User: The target is an MmcQ/YjbR family DNA-binding protein.

Target sequence: MTNQRESILRYAAENFGTTPEYLWKSTPDAAVLRHRENDKWYGLLTNIPAEKLGLPSGRTVHILNVKCSPLETGSLLQKAGIFPAYHMNKTHWVTVLLDGTMPEPELFWLLEESYSLSNGNQFS

Starting nanobody, numbered sequentially along the chain: DVQLVESGGGLVQAGGSLRLSCAASGFTFETRKEYWGRQAPGKGREWVSGILVKVDYAAYASSVKGRFTISRDNAKNTLYLQMNNLKPEDTALYYCAKKVLVPTSSGGYESIDYWGQGTQVTVSS

In silico complex, binder last:
């Protein structure tokens, strides 16, 4: 019964010092997670119509967009709950459905990878 | 001084097992991830397995999943890789790595990676 959006926001604040930014009045729930050192985005939390992900229409869903290595995008897209990026460059981003399909530790792994890709070199 | 020292490599027959260790010392900043990579002759570096320290979550490359197990001993500040059912294609120099976040004046963090020298694993057919 965990609210995964709130878990992501809390993780980002506690571990990266991130304060979410709400840049659009027309989408007041869209929270940008930005790396403070270089102002690059490493996450976007928002709500979208389910049909934008190819799911049955009629409801909104919570999502998280994160950066990933282009070499990993294909394998990530094979996992349940991961989709081609919505509103972001599909080569470097994926969309993660926040409906409980993906366990929170794995969401945190993906968020850490995204943060690191914006900040420095690493294995991915 | 920051130091990562790998050990436990060697020559082993196909189907055998080895346990790699990576002893860490001199780190003062919070470790985010610890992981193993490998490099076979004539090939680029390959990510093998990693652990997200805060939540004790482990991830594996598809080529090793089910055969390798990553773990750490917090008291010894040591990372392990248990390698079972070894295959000739696992032959490589194995490196451990540690990712830390260093606070900055802007209230954010800079990510820094540290690497060990590596330990050789050779799997004979």
């Amino acid at each position: 019964m965990t609210n995964q959006r709130e878990s992501i926001l809390r993780y980002a604040a506690e571990n990266f010092g991130t304060t979410p930014e709400y840049l659009w009045k027309s989408t007041p729930d869209a929270a940008v997670l930005r790396h403070r050192e270089n102002d690059k985005w490493y996450g976007l939390l928002t709500n979208i119509p389910a049909e934008k992900l190819g799911l049955p229409s009629g409801r909104t869903v919570h999502i998280l967009n994160v950066k990933c290595s282009p070499l990993e995008t294909g394998s990530l897209l094979q996992k349940a709950g991961i989709f081609p990026a919505y509103h972001m460059n599909k080569t470097h981003w994926v969309t993660v459905l926040l409906d409980g399909t993906m366990p929170e530790p794995e969401l945190f792994w993906l968020l850490e990878e995204s943060y690191s890709l914006s900040n420095g070199n690493q294995f991915s | 001084d920051v130091q990562l020292v790998e050990s436990g490599g060697g020559l082993v027959q196909a189907g055998g097992s080895l346990r790699l260790s990576c002893a860490a010392s001199g780190f003062t900043f919070e470790t985010r991830k610890e992981y193993w990579g490998r490099q076979a002759p004539g090939k680029g570096r390959e990510w093998v397995s990693g652990i997200l320290v805060k939540v004790d979550y482990a991830a594996y490359a598809s080529s090793v999943k089910g055969r390798f197990t990553i773990s750490r001993d917090n008291a010894k500040n040591t990372l392990y890789l248990q390698m079972n059912n070894l295959k000739p294609e696992d032959t490589a120099l194995y490196y451990c790595a540690k990712k830390v976040l260093v606070p900055t004046s802007s209230g954010g963090y800079e990510s820094i990676d540290y690497w060990g020298q590596g330990t050789q694993v050779t799997v004979s057919s």

Advisor: All structures, and all verdicts on whether a mutation helps, harms or spares binding, are computed rather than measured.

User: What does mutating the binder's valine 55 to glycine do?

Advisor: Val55, in CDR2, rests against the target's Pro105 and Phe108. The variant is predicted to bind more weakly than the starting design. No reliable pose emerges, but removing the side chain probably sacrifices a hydrophobic contact.

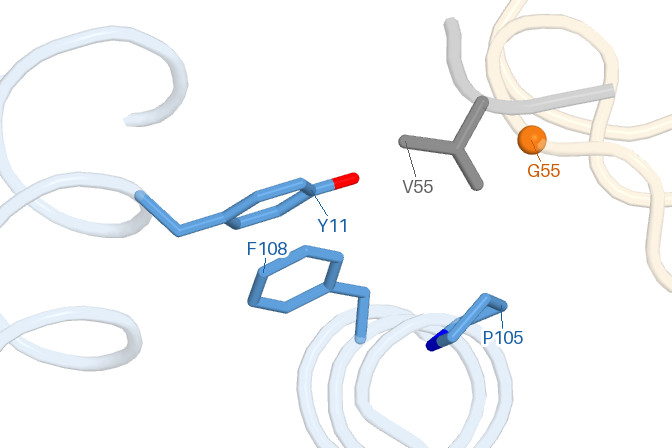
Valine 55 to glycine, with the old side chain in gray, the new residue in orange, and target Tyr11, Pro105 and Phe108 in blue. Dashes in these pictures mark polar contacts in a single prediction; the description keeps to bonds found in a majority of the models.

User: And glycine 50 to isoleucine?

Advisor: Gly50, also in CDR2, only grazes target Trp109. The predicted loss is large. The binder cannot be placed with confidence; there may be no room for a branched side chain beside the tryptophan.

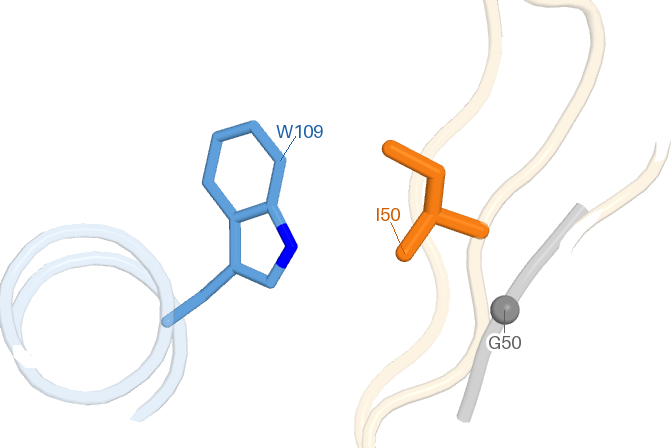
Glycine 50 to isoleucine, beside target Trp109.

User: What about lysine 33 to glutamine with leucine 52 to valine?

Advisor: Lys33 in CDR1 lies against target Trp109 and Glu112 and forms a salt bridge with Glu113. Leu52 in CDR2 touches target Phe108, Trp109 and Glu112. The pair is predicted to diminish binding greatly, and yields no trustworthy pose. Valine may be too short to reach the aromatic patch, though neither mutation can be blamed alone.

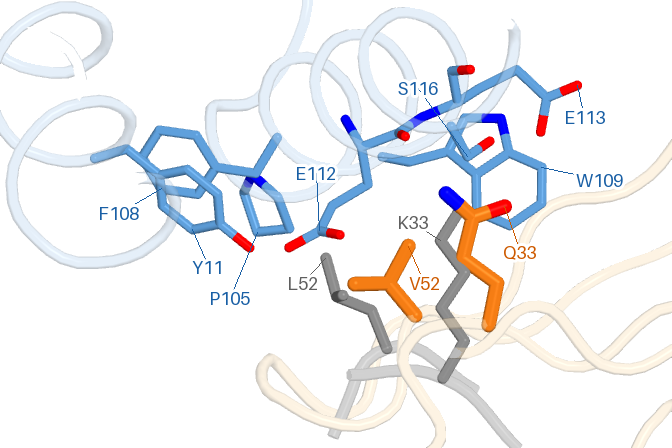
Lysine 33 to glutamine and leucine 52 to valine, near target Phe108, Trp109, Glu112 and Glu113.

User: And threonine 104 to leucine with glutamate 110 to arginine?

Advisor: Both sit in CDR3, where Thr104 touches and hydrogen-bonds to target Glu37, and Glu110 brushes target Asn119. This variant is predicted to bind more tightly and becomes the incumbent, the design that mutations now build on and are compared with.

Leu104 still leans on Glu37, and Arg110 meets target Asn121. Binder Ser106 loses its hydrogen bond to Glu37, and binder Ser111 its contact with Asn119. Reversing a negative charge may suit this glutamate-rich site, but the two mutations' contributions cannot be separated.

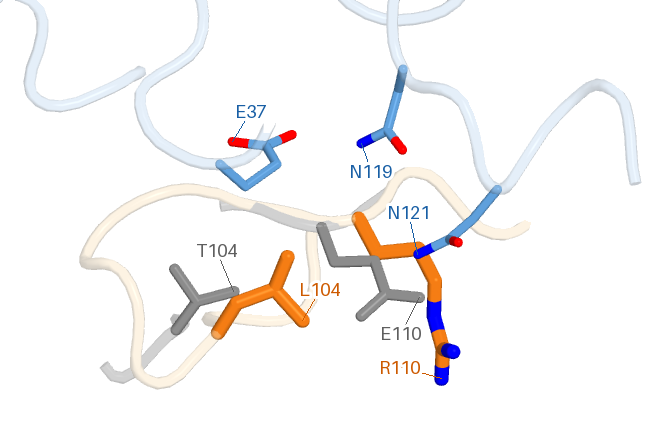
Threonine 104 to leucine and glutamate 110 to arginine, with target Glu37, Asn119 and Asn121.

User: How does glycine 50 to isoleucine fare alongside tyrosine 57 to phenylalanine?

Advisor: Gly50 skims target Trp109, while Tyr57 in CDR2 covers target Pro105, Glu106 and Trp109. The predicted effect is strongly negative, with no dependable pose. Isoleucine alone carries a large predicted loss, so this says little about removing the tyrosine's hydroxyl.

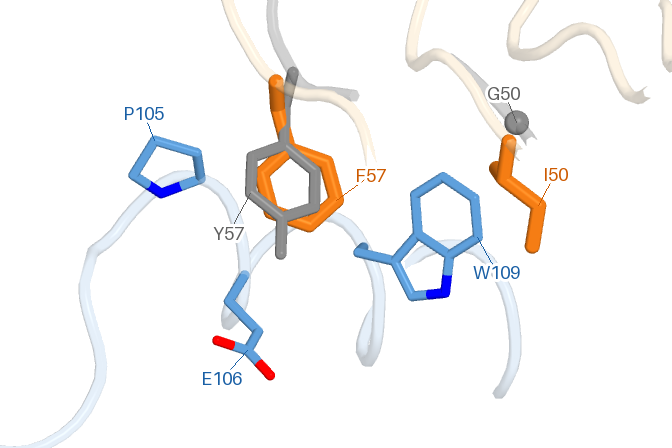
Glycine 50 to isoleucine and tyrosine 57 to phenylalanine, laid onto the earlier design's pose, with target Pro105, Glu106 and Trp109.

User: What about glycine 50 to phenylalanine with leucine 101 to arginine?

Advisor: Gly50 sits at the edge of target Trp109, and Leu101 in CDR3 nestles against target Phe16 and Tyr115. The variant is predicted to bind far more weakly. Its placement is uncertain. Crowding at position 50, a charge against the aromatic pair, or both could be responsible.

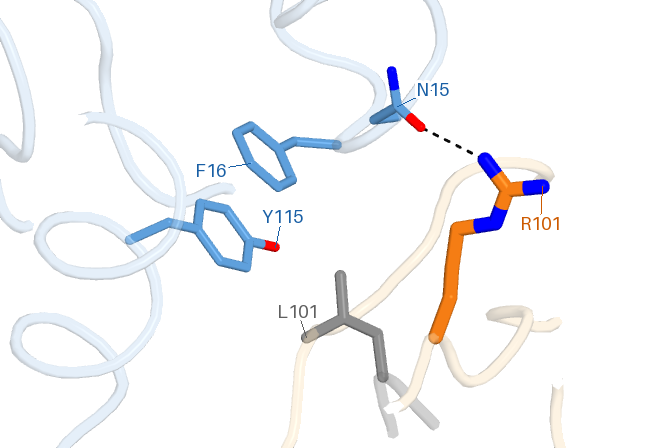
Leucine 101 to arginine, with target Asn15, Phe16 and Tyr115.

User: And serine 106 to glycine?

Advisor: In the incumbent, this CDR3 serine touches target Glu37. Predicted binding is about the same, so serine stays. Gly106 makes no lasting contact. Binder Ser111 gains a backbone hydrogen bond to target Asn119, while binder Arg32 loses its bond to target Tyr11. The side chain at 106 seems dispensable.

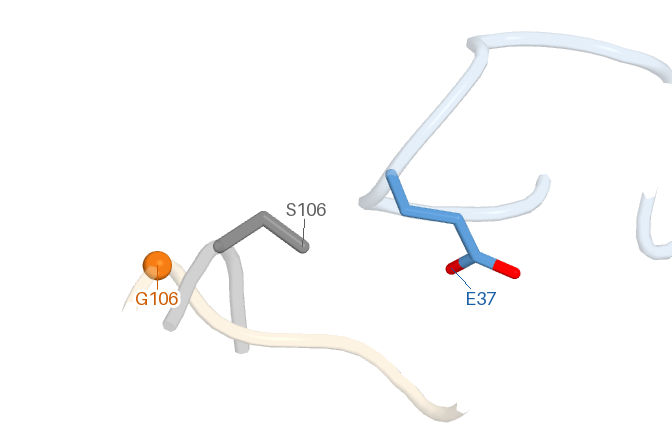
Serine 106 to glycine, beside target Glu37.

User: What does serine 111 to threonine do?

Advisor: Ser111 in CDR3 contacts and hydrogen-bonds to target Ser116. The predicted effect is neutral, and the incumbent stands. Thr111 instead meets target Asn119, with backbone and side-chain hydrogen bonds. Binder Lys33 gains contact with target Glu112, while binder Tyr109 stops resting on target Tyr115. These exchanges may cancel out.

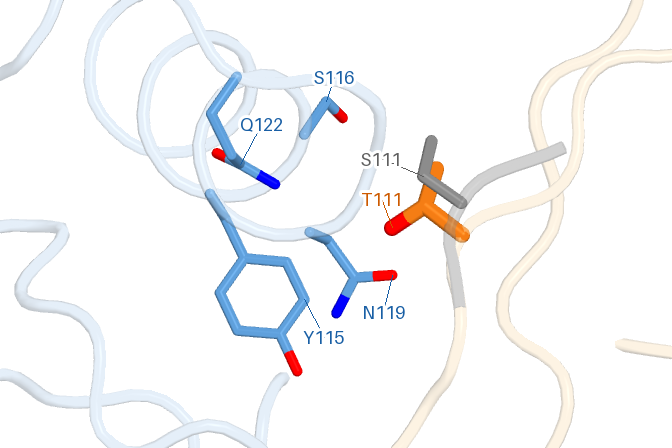
Serine 111 to threonine, with target Tyr115, Ser116, Asn119 and Gln122.

User: And lysine 33 to isoleucine?

Advisor: Lys33 now lies against target Trp109 and Glu113, hydrogen-bonding to the former's backbone and forming a salt bridge with the latter. The mutation brings a predicted gain and joins the incumbent.

Ile33 keeps only the contact with Trp109. Hydrogen bonds appear from binder Tyr57, Lys99 and Ser111 to target Glu106, Ser116 and Asn119, respectively, while binder Tyr109 loses a backbone bond to Asn119. A nonpolar neighbor for the tryptophan, together with these shifts, seems to outweigh the salt bridge.

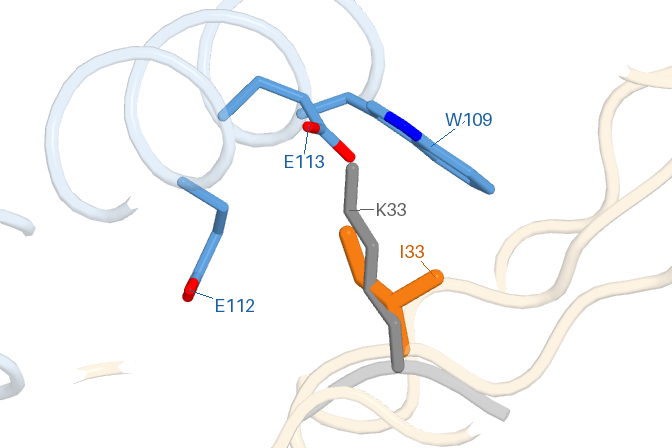
Lysine 33 to isoleucine, with target Trp109, Glu112 and Glu113.

User: What about arginine 32 to histidine with serine 106 to histidine?

Advisor: Arg32 in CDR1 hydrogen-bonds to target Tyr11 and Asn15 and forms a salt bridge with Glu112, lying against the latter two. Ser106 hydrogen-bonds to target Glu37. The result is a predicted loss.

His32 still touches Asn15 and Glu112, but its only polar link is a hydrogen bond to Glu112. His106 scarcely reaches target Arg36 and Glu37, and binder Tyr57 slips off target Trp109. Losing arginine's network is a plausible cause, though the pairing leaves that open.

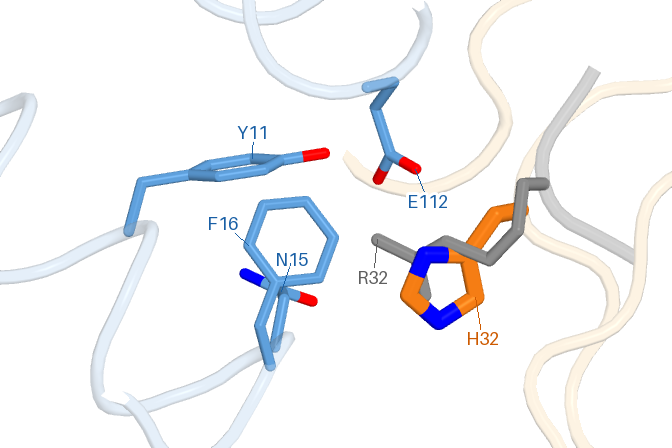
Arginine 32 to histidine, with target Tyr11, Asn15, Phe16 and Glu112.

User: And arginine 32 to lysine?

Advisor: Arg32 links target Tyr11, Asn15 and Glu112. Lysine is predicted to diminish binding sharply. It keeps the salt bridge and the Asn15 hydrogen bond, but no longer bonds to Tyr11 or lies against Asn15. Binder Lys54 gains a hydrogen bond to Asn15, and binder Arg110 a salt bridge to target Glu37.

Arginine's broad, flat tip probably offers more than charge. Still, the Tyr11 bond also vanishes in the neutral Gly106 variant, so the contacts don't fully explain a drop this large.

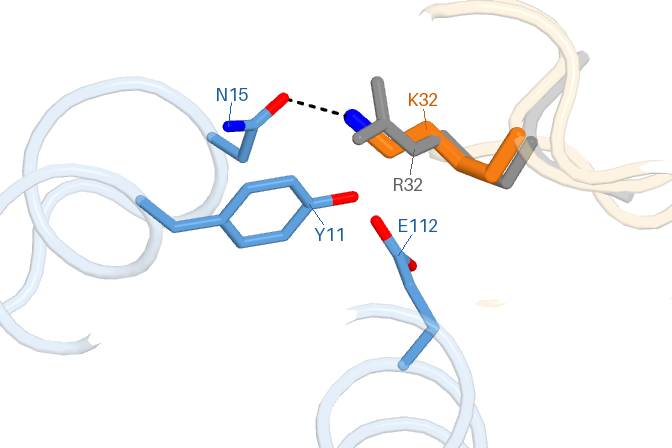
Arginine 32 to lysine, with target Tyr11, Asn15 and Glu112.

User: How does glycine 107 to leucine fare?

Advisor: Gly107 in CDR3 just brushes target Arg36. Predicted binding hardly moves, and glycine stays. Leucine makes the same glancing contact, while binder Arg110 picks up target Asn119. This position probably lies at the interface's rim.

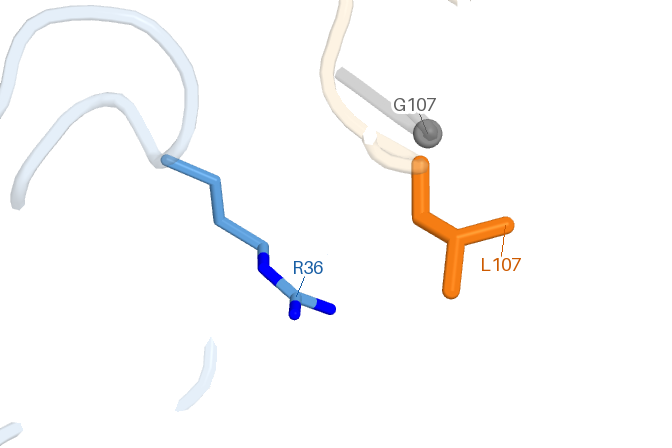
Glycine 107 to leucine, beside target Arg36.

User: What about leucine 52 to isoleucine with tyrosine 109 to histidine?

Advisor: Leu52 contacts target Phe108, Trp109 and Glu112. The binder's Tyr109, in CDR3, rests on target Phe16 and Tyr115, with a backbone hydrogen bond to Tyr115. The predicted effect is strongly negative.

Ile52 loses Glu112, and His109 trades both aromatic partners for a backbone bond to target Asn119. Binder Leu101 also leaves Phe16, and binder Tyr57 loses its bond to target Glu106. Packing appears to loosen in both loops, with neither mutation's share isolated.

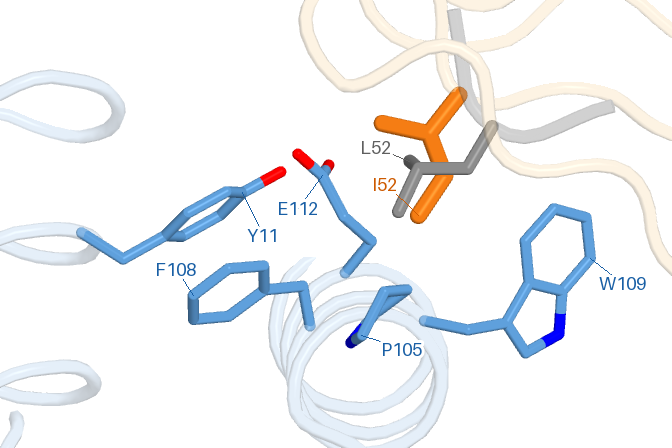
Leucine 52 to isoleucine, near target Phe108, Trp109 and Glu112.

User: And tyrosine 57 to asparagine?

Advisor: Tyr57 spans target Pro105, Glu106 and Trp109, hydrogen-bonding to Glu106. The variant is predicted to bind much more weakly. No convincing pose results; a small amide probably cannot replace the ring's broad surface.

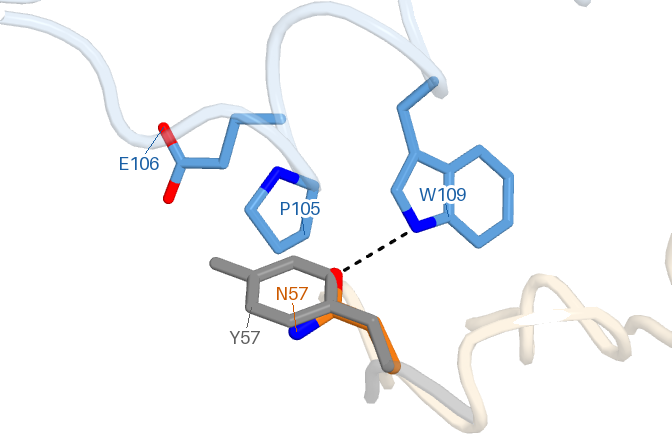
Tyrosine 57 to asparagine, with target Pro105, Glu106 and Trp109.

User: What does tyrosine 109 to arginine do?

Advisor: Binder Tyr109 lies against target Phe16 and Tyr115, its backbone bonded to the latter. Predicted binding is essentially unchanged, so tyrosine stays. Arg109 loses the packing but keeps that bond and adds one to the backbone of target Asn15, which may compensate.

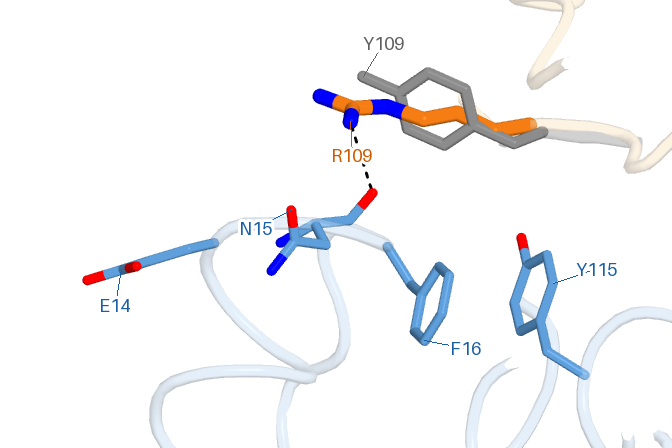
Tyrosine 109 to arginine, with target Glu14, Asn15, Phe16 and Tyr115.

User: Which design comes out best?

Advisor: It combines lysine 33 to isoleucine, threonine 104 to leucine and glutamate 110 to arginine. It is predicted to bind far more tightly than the start, with moderate confidence in the modelled interface.

Its sequence: DVQLVESGGGLVQAGGSLRLSCAASGFTFETRIEYWGRQAPGKGREWVSGILVKVDYAAYASSVKGRFTISRDNAKNTLYLQMNNLKPEDTALYYCAKKVLVPLSSGGYRSIDYWGQGTQVTVSS

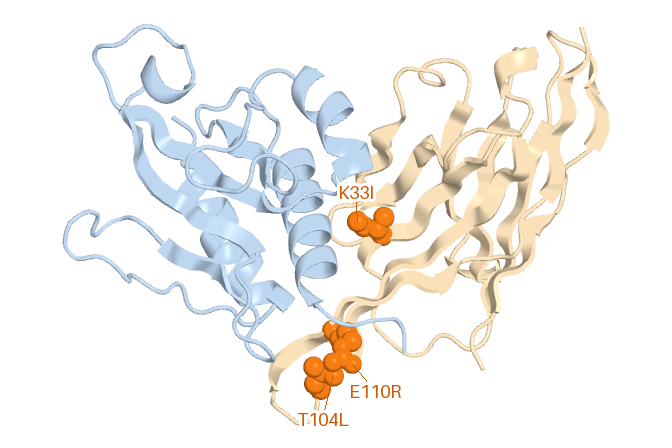
The final complex, with the target in pale blue, the binder in pale orange and the mutated side chains as orange spheres.

User: What does this target want from a binder?

Advisor: The predictions favor hydrophobic cover for the target helix bearing Phe108 and Trp109, supplied by binder Ile33, Trp47, Leu52, Val55, Tyr57 and Ala59. They prefer isoleucine over lysine at 33, and disfavor shrinking 55 or 57 or adding bulk at Gly50.

At binder position 32 they favor arginine, linking target Tyr11, Asn15 and Glu112; even lysine is a poor substitute. Binder Leu101 and Tyr109 cover target Phe16 and Tyr115, although 109 also accepts arginine. Elsewhere in CDR3, Leu104 and Arg110 are favored as a pair, while the mutations made singly at 106, 107 and 111 leave predicted binding about the same.